Side-chain replacements in a minibinder against an Oceanobacillus DUF4258 protein

A tryptophan on a strand was the landmark of the binding site on the target, a DUF4258 domain-containing protein from Oceanobacillus. Phenylalanines and a loop tyrosine joined it in an aromatic surface, and the site also took in polar loop residues and an acidic stretch of helix.

Target sequence: MATIMECKHVKECKRKAEIWQENQEKYSAIGQHELDDFLELYDDKKAAIKMDQHFEKRCVERAISTSDVTSILEFGWVIERNETLGNVSVVLLGFTGKPYKPLHVVYHIVSERKWVAVTAYRPISQPWKWSKNYDKRICFCVKDGEL

Starting minibinder, 63 residues: SLFEELVEIYKEAIEARSSAERVELINRFRQVFTEFLQQAGPDDDEKVKELQRYYKEIQRAAR

In silico complex, binder last:
């Protein structure tokens, strides 16, 4: 029996989404400046992304190519920025494939010259969690409908 | 068309007079571009490449 794949706490998630979006308006702008600065160095080959074997294996399992990941870095934009205990991560949104589909790539910012790809996924696998453009989080339920 | 709308946003963003106006136009570009990309088919690859070039240009201009 498949779990129903929908938001289980609509009112609570709506309230959380409003607060989240207000905060991410500021934080994603900070992340976008960090990406723009990183890309300037990256284009000059003075900065790099790191993709370890575990990340690459998960991408193969999900039919996400390394060119998909680099395309999001070069032509996507930051939709979320999170900082926990000094560890900064950003979520980038872009579109790859034929037909073009949304792709999210999460990077850990190690330094201005080094970003580490942490995870990549197609948000269409959980469409109830995202706005129609896949740029805004609208559901905060975790597995099995927990908040 | 969404392509023509994106071209117009690009032109306005290049000529924006303030940082606030430019940021607003770039955000609008992203929203419309996302809509375009969700409708894009195989025949739209050259348009996508052109729009990606425009996006990089307006982002660089906004630094």
């Amino acid at each position: 029996m498949a779990t129903i794949m929908e938001c289980k706490h609509v009112k609570e998630c709506k309230r959380k989404a409003e607060i989240w979006q207000e905060n991410q308006e500021k934080y994603s702008a900070i992340g976008q400046h960090e990406l723009d600065d990183f890309l300037e160095l990256y284009d000059d080959k003075k900065a790099a992304i790191k993709m370890d074997q575990h990340f690459e294996k998960r991408c193969v399992e999900r039919a996400i190519s390394t060119s998909d990941v680099t395309s999001i870095l070069e032509f996507g934009w930051v939709i979320e920025r999170n900082e926990t205990l000094g560890n900064v991560s950003v979520v980038l949104l872009g579109f790859t494939g034929k037909p073009y589909k949304p792709l999210h790539v999460v990077y850990h910012i190690v330094s201005e010259r080094k970003w580490v790809a942490v995870t990549a996924y197609r948000p269409i696998s959980q469409p109830w969690k995202w706005s129609k453009n896949y740029d805004k989080r609208i559901c905060f339920c975790v597995k099995d409908g927990e908040l | 068309s969404l392509f023509e709308e994106l071209v117009e946003i690009y032109k306005e963003a290049i000529e924006a007079r303030s940082s606030a106006e430019r940021v607003e136009l770039i955000n609008r570009f992203r929203q419309v571009f996302t809509e375009f990309l969700q409708q894009a088919g195989p025949d739209d690859d050259e348009k996508v490449k052109e729009l990606q070039r425009y996006y990089k240009e307006i982002q660089r201009a906004a630094r």

All structures and effects described here were computed, not measured, with each effect reflecting how a predicted interface was rated.

The starting binder met the target mainly through its second and third helices. On helix 2, R30 and F33 lay against target W77, T34 against target F95 and N133, and L37 against target F95 and Y100. Binder Q38 touched target F95 and hydrogen-bonded to target N133 and the K132 backbone, while A40, in the following loop, rested on target Y100.

On helix 3, D45 formed a salt bridge with target K98 and a hydrogen bond with target Y100. Binder V48, Q52 and Y55 covered target Y100, F75 and W77, respectively. Binder K56 lay along target F75 and bonded to the backbone of target E74, while binder Q59 and the terminal R63 paired with target D36 and E40. Each round altered the best design so far, the incumbent.

Round 1 made the replacement Y55F in helix 3, and predicted binding was far weaker. The ring still met target W77, and binder P42 gained contact with target K98, but binder L37 left target Y100 and binder Q59 lost its hydrogen bond to target D36. The tyrosine hydroxyl may have helped position the binder, although it had no evident bonding partner on the target.

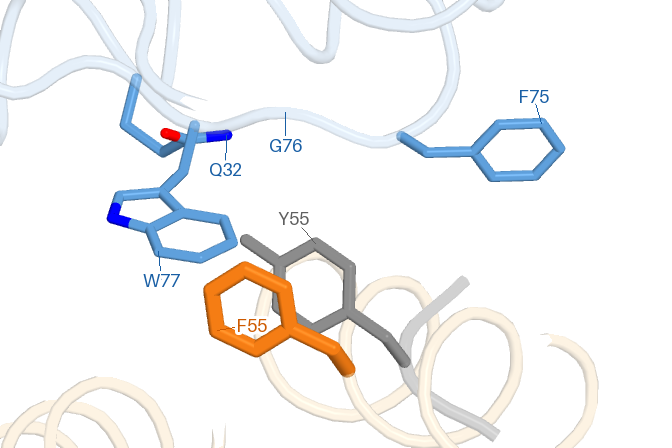
Y55F near target Q32, F75, G76 and W77, with the old side chain in gray, the new one in orange and target residues in blue. Each close-up shows one of several predicted models, with close polar atoms joined by dashes; the text follows the consensus of the predictions, so the two can differ.

In round 2, Q31H in helix 2 was predicted to be neutral. Glutamine had only grazed target N133, whereas histidine hydrogen-bonded to it. Such a bond competes with water, which may be why it brought no advantage. The starting design stayed in place.

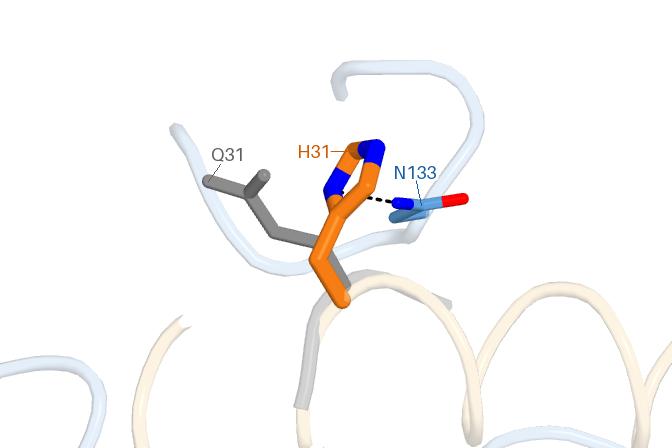
Q31H beside target N133.

Round 3 tried K56Y+Q59Y in helix 3 and scored far below the incumbent. Binder Y59 leaned on target D36 and hydrogen-bonded to it and to target Q32. Binder Y56, however, kept neither the lysine's bond to the target E74 backbone nor its contact with target F75, and binder F33 came away from target W77. A flexible lysine plausibly suited that spot better than a rigid ring, but the two replacements were not tested apart.

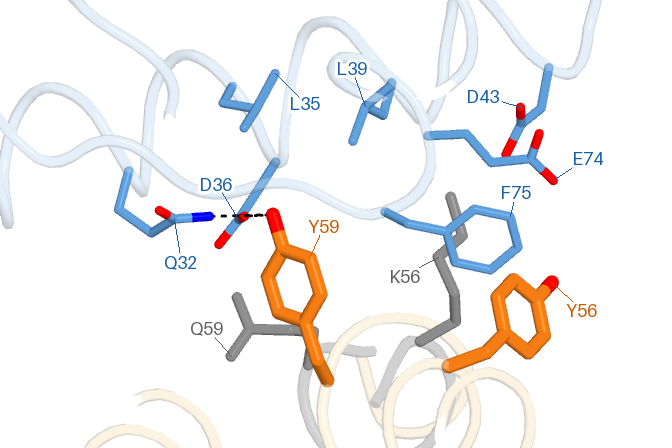
K56Y+Q59Y with target Q32, D36, E74 and F75 among the surrounding residues.

R30Q+Y55P, in round 4, was computed to be strongly unfavorable. Both new residues still touched target W77, so the contacts did not explain the drop. Proline lacks a backbone hydrogen-bond donor and may have disturbed helix 3, though a cost from R30Q could not be excluded.

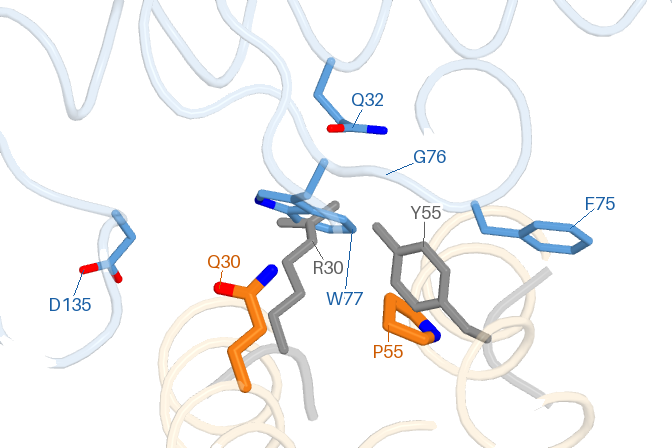
R30Q+Y55P near target Q32, F75, W77 and D135.

Round 5 introduced L37Y in helix 2, and predicted binding was stronger. Tyrosine lay against the same target residues as leucine, F95 and Y100, while binder R63 added packing against target E40. A broad, flat ring probably matched these aromatic partners better than a branched aliphatic chain. The L37Y design became the incumbent.

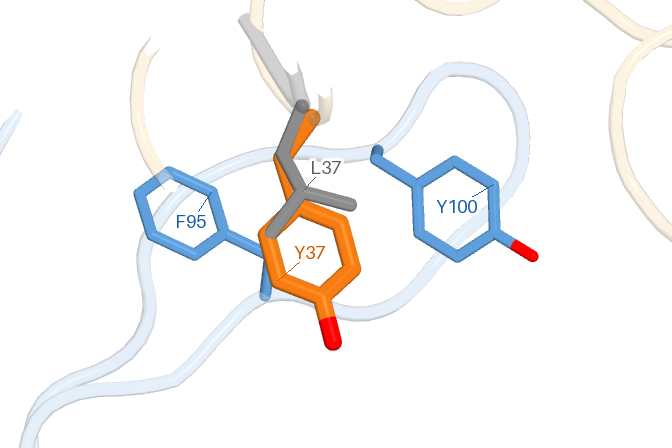
L37Y beside target F95 and Y100.

In round 6, P42E in the loop between helices 2 and 3 scored about level with the incumbent. Proline had made no lasting contact, and glutamate only brushed target K98, forming no salt bridge despite the opposite charges. Binder R63 also lost a hydrogen bond to the target D36 backbone. The replacement was not kept.

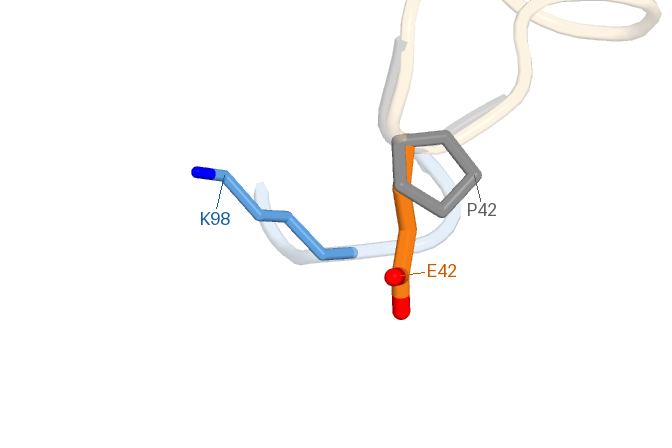
P42E near target K98.

Round 7 combined T34E+Y55F, which was predicted to be deleterious. On helix 2, glutamate kept the threonine's contacts with target F95 and N133, reached target L93 and hydrogen-bonded to target W77, but it also brought its negative charge close to target D135. Binder F55 stayed on target W77, and the bond from binder Q59 to target D36 was again among the losses. Repulsion was possible, but Y55F had already been costly alone, so the drop could not be assigned to T34E.

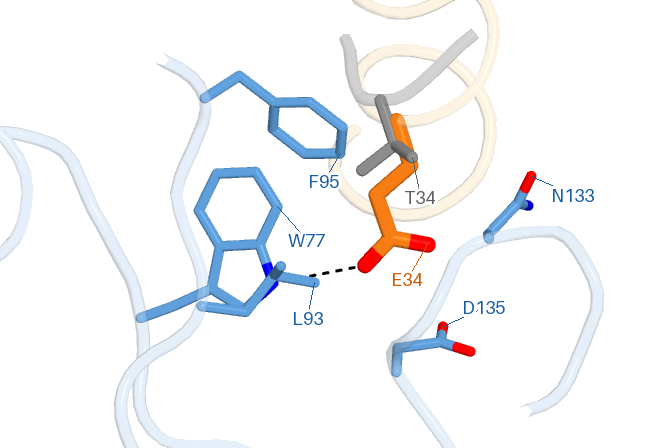
T34E among target W77, L93, F95, N133 and D135.

With R30V+Y37R in round 8, the design scored far below the incumbent. The binder could not be placed reliably, leaving its new contacts unknown. The pair removed both the arginine lying on target Q32 and W77 and the ring lying on target F95 and Y100, and either loss might have unsettled helix 2.

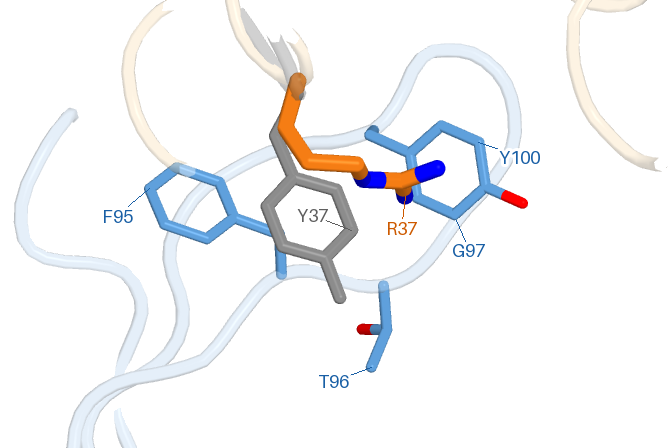
Y37R, with the variant laid onto the earlier design's pose, near target F95, T96, G97 and Y100.

Round 9 brought Q52R+R60K to helix 3 and left predicted binding essentially unchanged. Binder R52 stayed against target F75 and added a hydrogen bond to the target F95 backbone, while binder K60 scarcely reached target D43, the arginine's former salt-bridge partner. A gain and a loss may have cancelled, and neither replacement was carried forward.

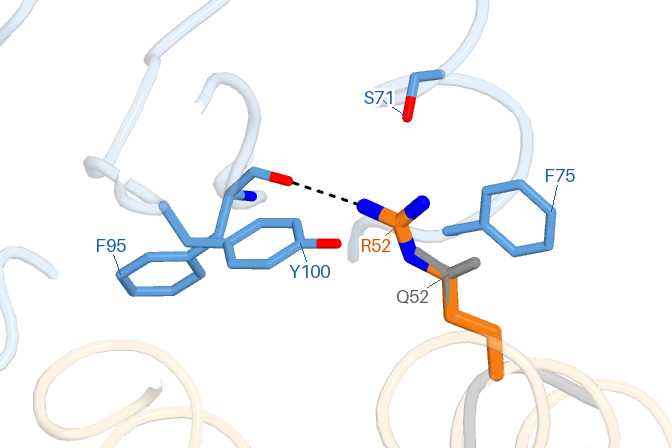
Q52R with target S71, F75, F95 and Y100.

In round 10, E35N+D45L was computed to be neutral. Position 35 on helix 2 remained at the fringe of target N133. Leucine at 45 gave up the salt bridge to target K98 and the hydrogen bond to target Y100, and binder A40 and R63 also lost contacts. The aspartate's polar links therefore seemed dispensable, at least in this pairing. The incumbent stood.

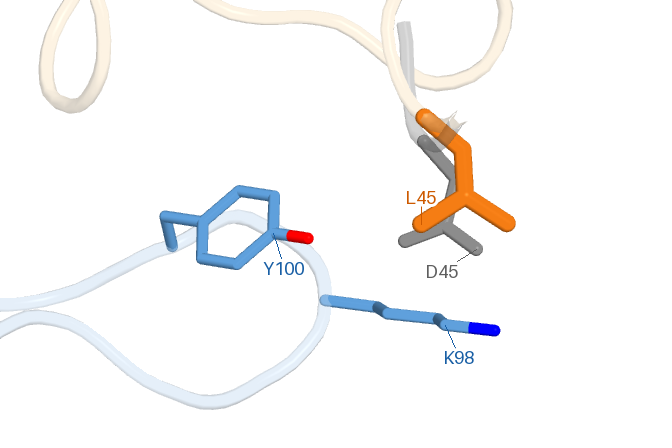
D45L near target K98 and Y100.

Round 11 tested E35Y, which scored on a par with the incumbent. Tyrosine settled against target N133, which glutamate had hardly reached, and binder T34 gained contact with target W77. The extra packing apparently added little, and the replacement was set aside.

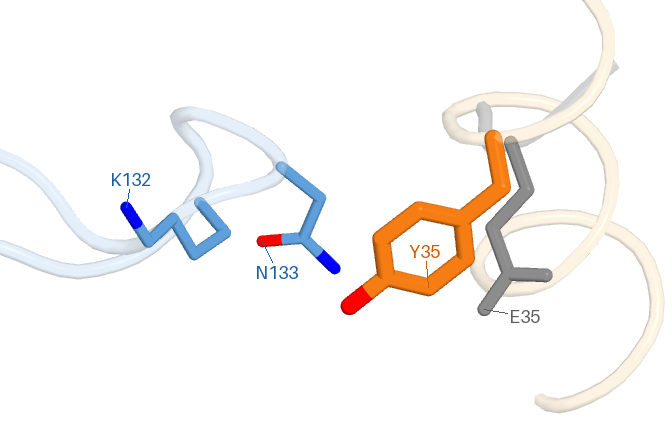
E35Y beside target K132 and N133.

Q52V followed in round 12, and predicted binding was weaker. Valine still met target F75, but contacts shifted elsewhere: binder T34 gained links to target W77 and N133, while binder R30, Q38 and D45 lost packing against target Q32, F95 and K98, respectively. Since arginine had been tolerated here in a pair, a long, helix-friendly chain may have suited the position better than short, beta-branched valine.

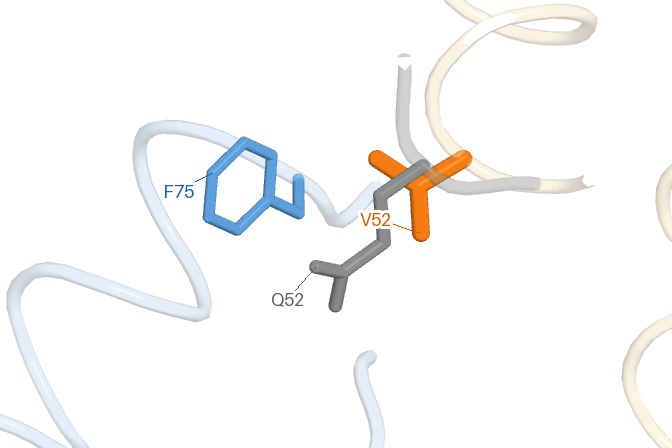
Q52V beside target F75.

Round 13 paired F33I+R60L and was predicted to be neutral. Isoleucine took over the phenylalanine's contact with target W77, suggesting that hydrophobic bulk could serve there without a ring. Leucine at 60 dropped the salt bridge to target D43 with no evident net penalty. Neither was retained.

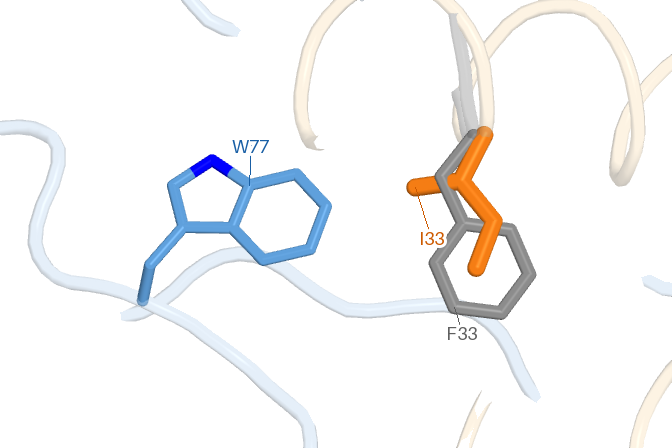
F33I beside target W77.

In round 14, Y37M was computed to be unfavorable. Methionine still reached target F95 and Y100, but binder R30, Q38 and D45 no longer packed against target Q32, F95 and K98. Tyrosine had now scored above both leucine and methionine in single replacements, supporting a preference for a ring over hydrophobicity alone.

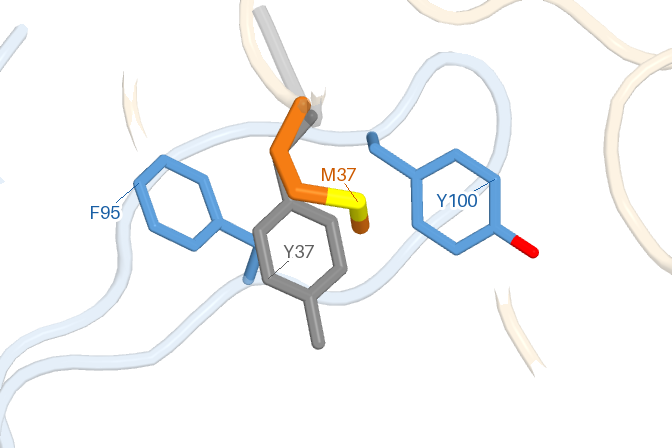
Y37M beside target F95 and Y100.

Round 15 made T34A+E35M in helix 2 and scored above the incumbent. Alanine kept the contacts with target F95 and N133, and methionine, like glutamate, only skimmed the latter. Binder Q31 gained a backbone hydrogen bond with target N133 and binder Q38 reached target Y134, while binder D45 and R63 lost hydrogen bonds to target Y100 and the D36 backbone. A smaller, helix-favoring residue at 34 may have let the helix sit closer to the target loop, but neither replacement was isolated. Both entered the new incumbent, alongside L37Y.

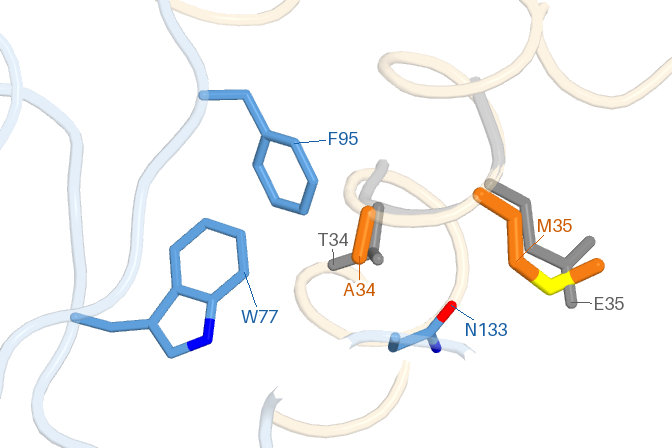
T34A+E35M with target W77, F95 and N133.

R60E, in round 16, made no appreciable difference to predicted binding. In this incumbent, binder R60 was only marginally in touch with target D43, and glutamate found no stable partner. Binder R63 lost its salt bridges to target D37 and E40, hinting that charge pairing along the acidic helix contributed little. The incumbent was kept.

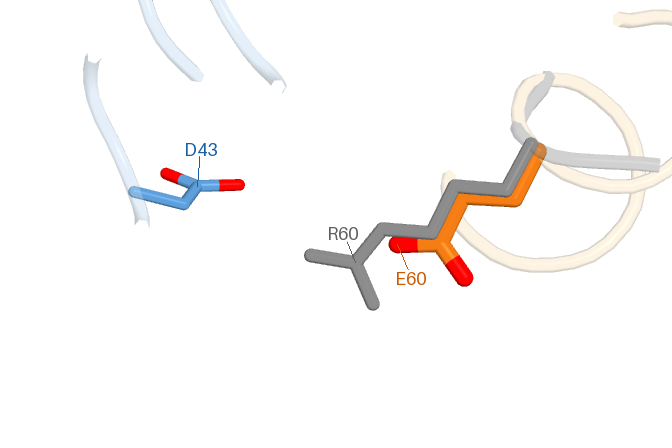
R60E near target D43.

Round 17 tried R30F+A34Q, and predicted binding was much weaker. No dependable arrangement of the complex emerged, so new contacts could not be read. Glutamine may have crowded the space alanine occupied against target F95 and N133, or phenylalanine may have fitted poorly where arginine had lain across target Q32 and W77.

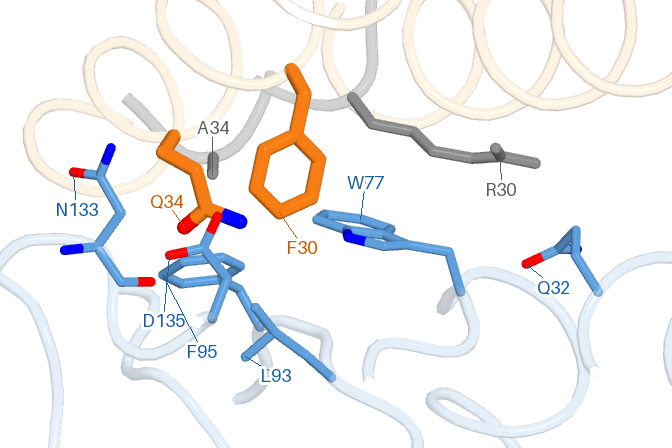
R30F+A34Q with target Q32, W77, F95 and N133 among the nearby residues.

In round 18, R30H+Q31K scored about the same as the incumbent. Histidine held on to target W77 but not target Q32. Lysine preserved the backbone hydrogen bond with target N133, as expected of a bond that did not use its side chain. Binder Y55 lost contact with target W77, and the contacts did not show why this was tolerated. The pair was not adopted.

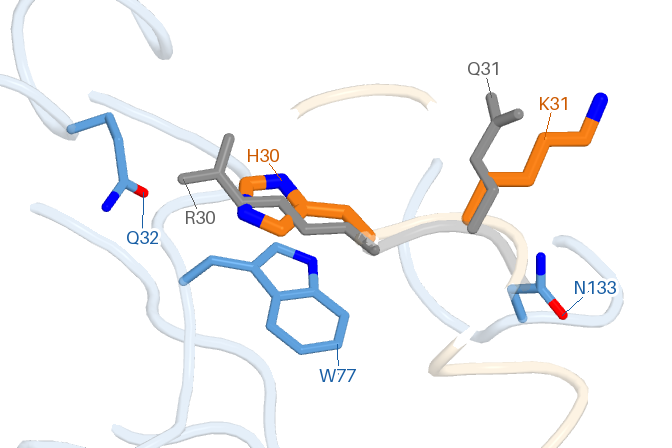
R30H+Q31K near target Q32, W77 and N133.

Round 19 combined R30Y+Q38N, which was predicted to be strongly deleterious. Binder Y30 met target W77 but not target Q32. Asparagine, one methylene shorter than glutamine, still bonded to target N133 but lost target F95, Y134 and the K132 backbone. Gains elsewhere, including a bond from binder Y55 to the target G76 backbone, did not compensate. Reduced reach at 38 was a plausible cause, although R30Y may have shared in the cost.

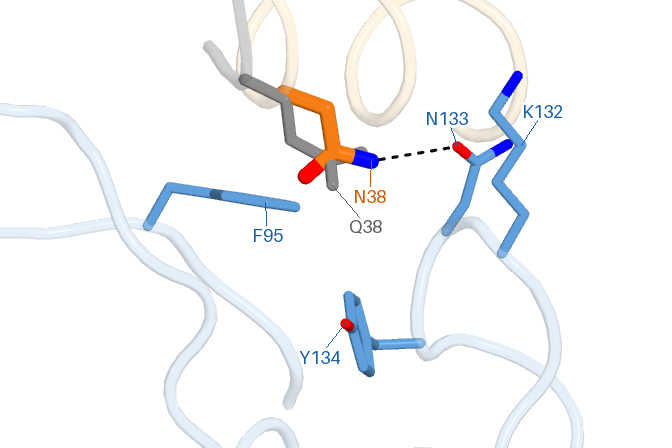
Q38N among target F95, K132, N133 and Y134.

The best design overall was that of round 15, carrying L37Y+T34A+E35M. It scored far above the starting binder, and its interface was predicted with confidence.

Final sequence: SLFEELVEIYKEAIEARSSAERVELINRFRQVFAMFYQQAGPDDDEKVKELQRYYKEIQRAAR

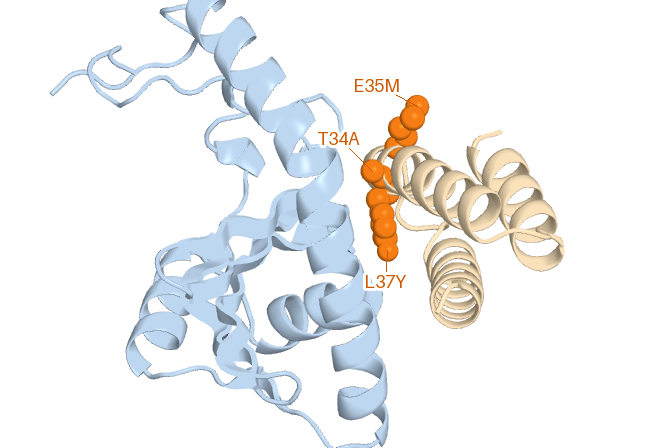
The whole final complex, with the target in pale blue, the binder in pale orange and the side chains changed by L37Y+T34A+E35M as orange spheres.

Taken together, the predictions favored a binder that covered target W77, F95, Y100 and F75 while holding helix 2 against the target loop from K132 to Y134. The clearest preferences, each shown by single replacements, were for tyrosine at binder 37 against target F95 and Y100, tyrosine over phenylalanine at binder 55 beside target W77, and glutamine over valine at binder 52 against target F75. Paired replacements pointed less firmly to a small residue at binder 34, accompanied here by methionine at 35, to glutamine at 38 for reaching the target loop, and to keeping binder K56 and Q59 opposite target E74 and D36.

The predictions were more permissive at binder 31, 33, 35, 42, 45 and 60, where added peripheral contacts brought no clear gain and lost salt bridges no clear cost. They disfavored aliphatic residues at binder 37, valine at 52 and removal of the hydroxyl at 55. Proline in helix 3, arginine at 37, a shortened side chain at 38, tyrosines at 56 and 59, and larger residues at 34 all appeared in unfavorable pairs, as did every replacement of binder R30 except histidine, so the predictions argued for avoiding these too, without establishing the cost of each alone.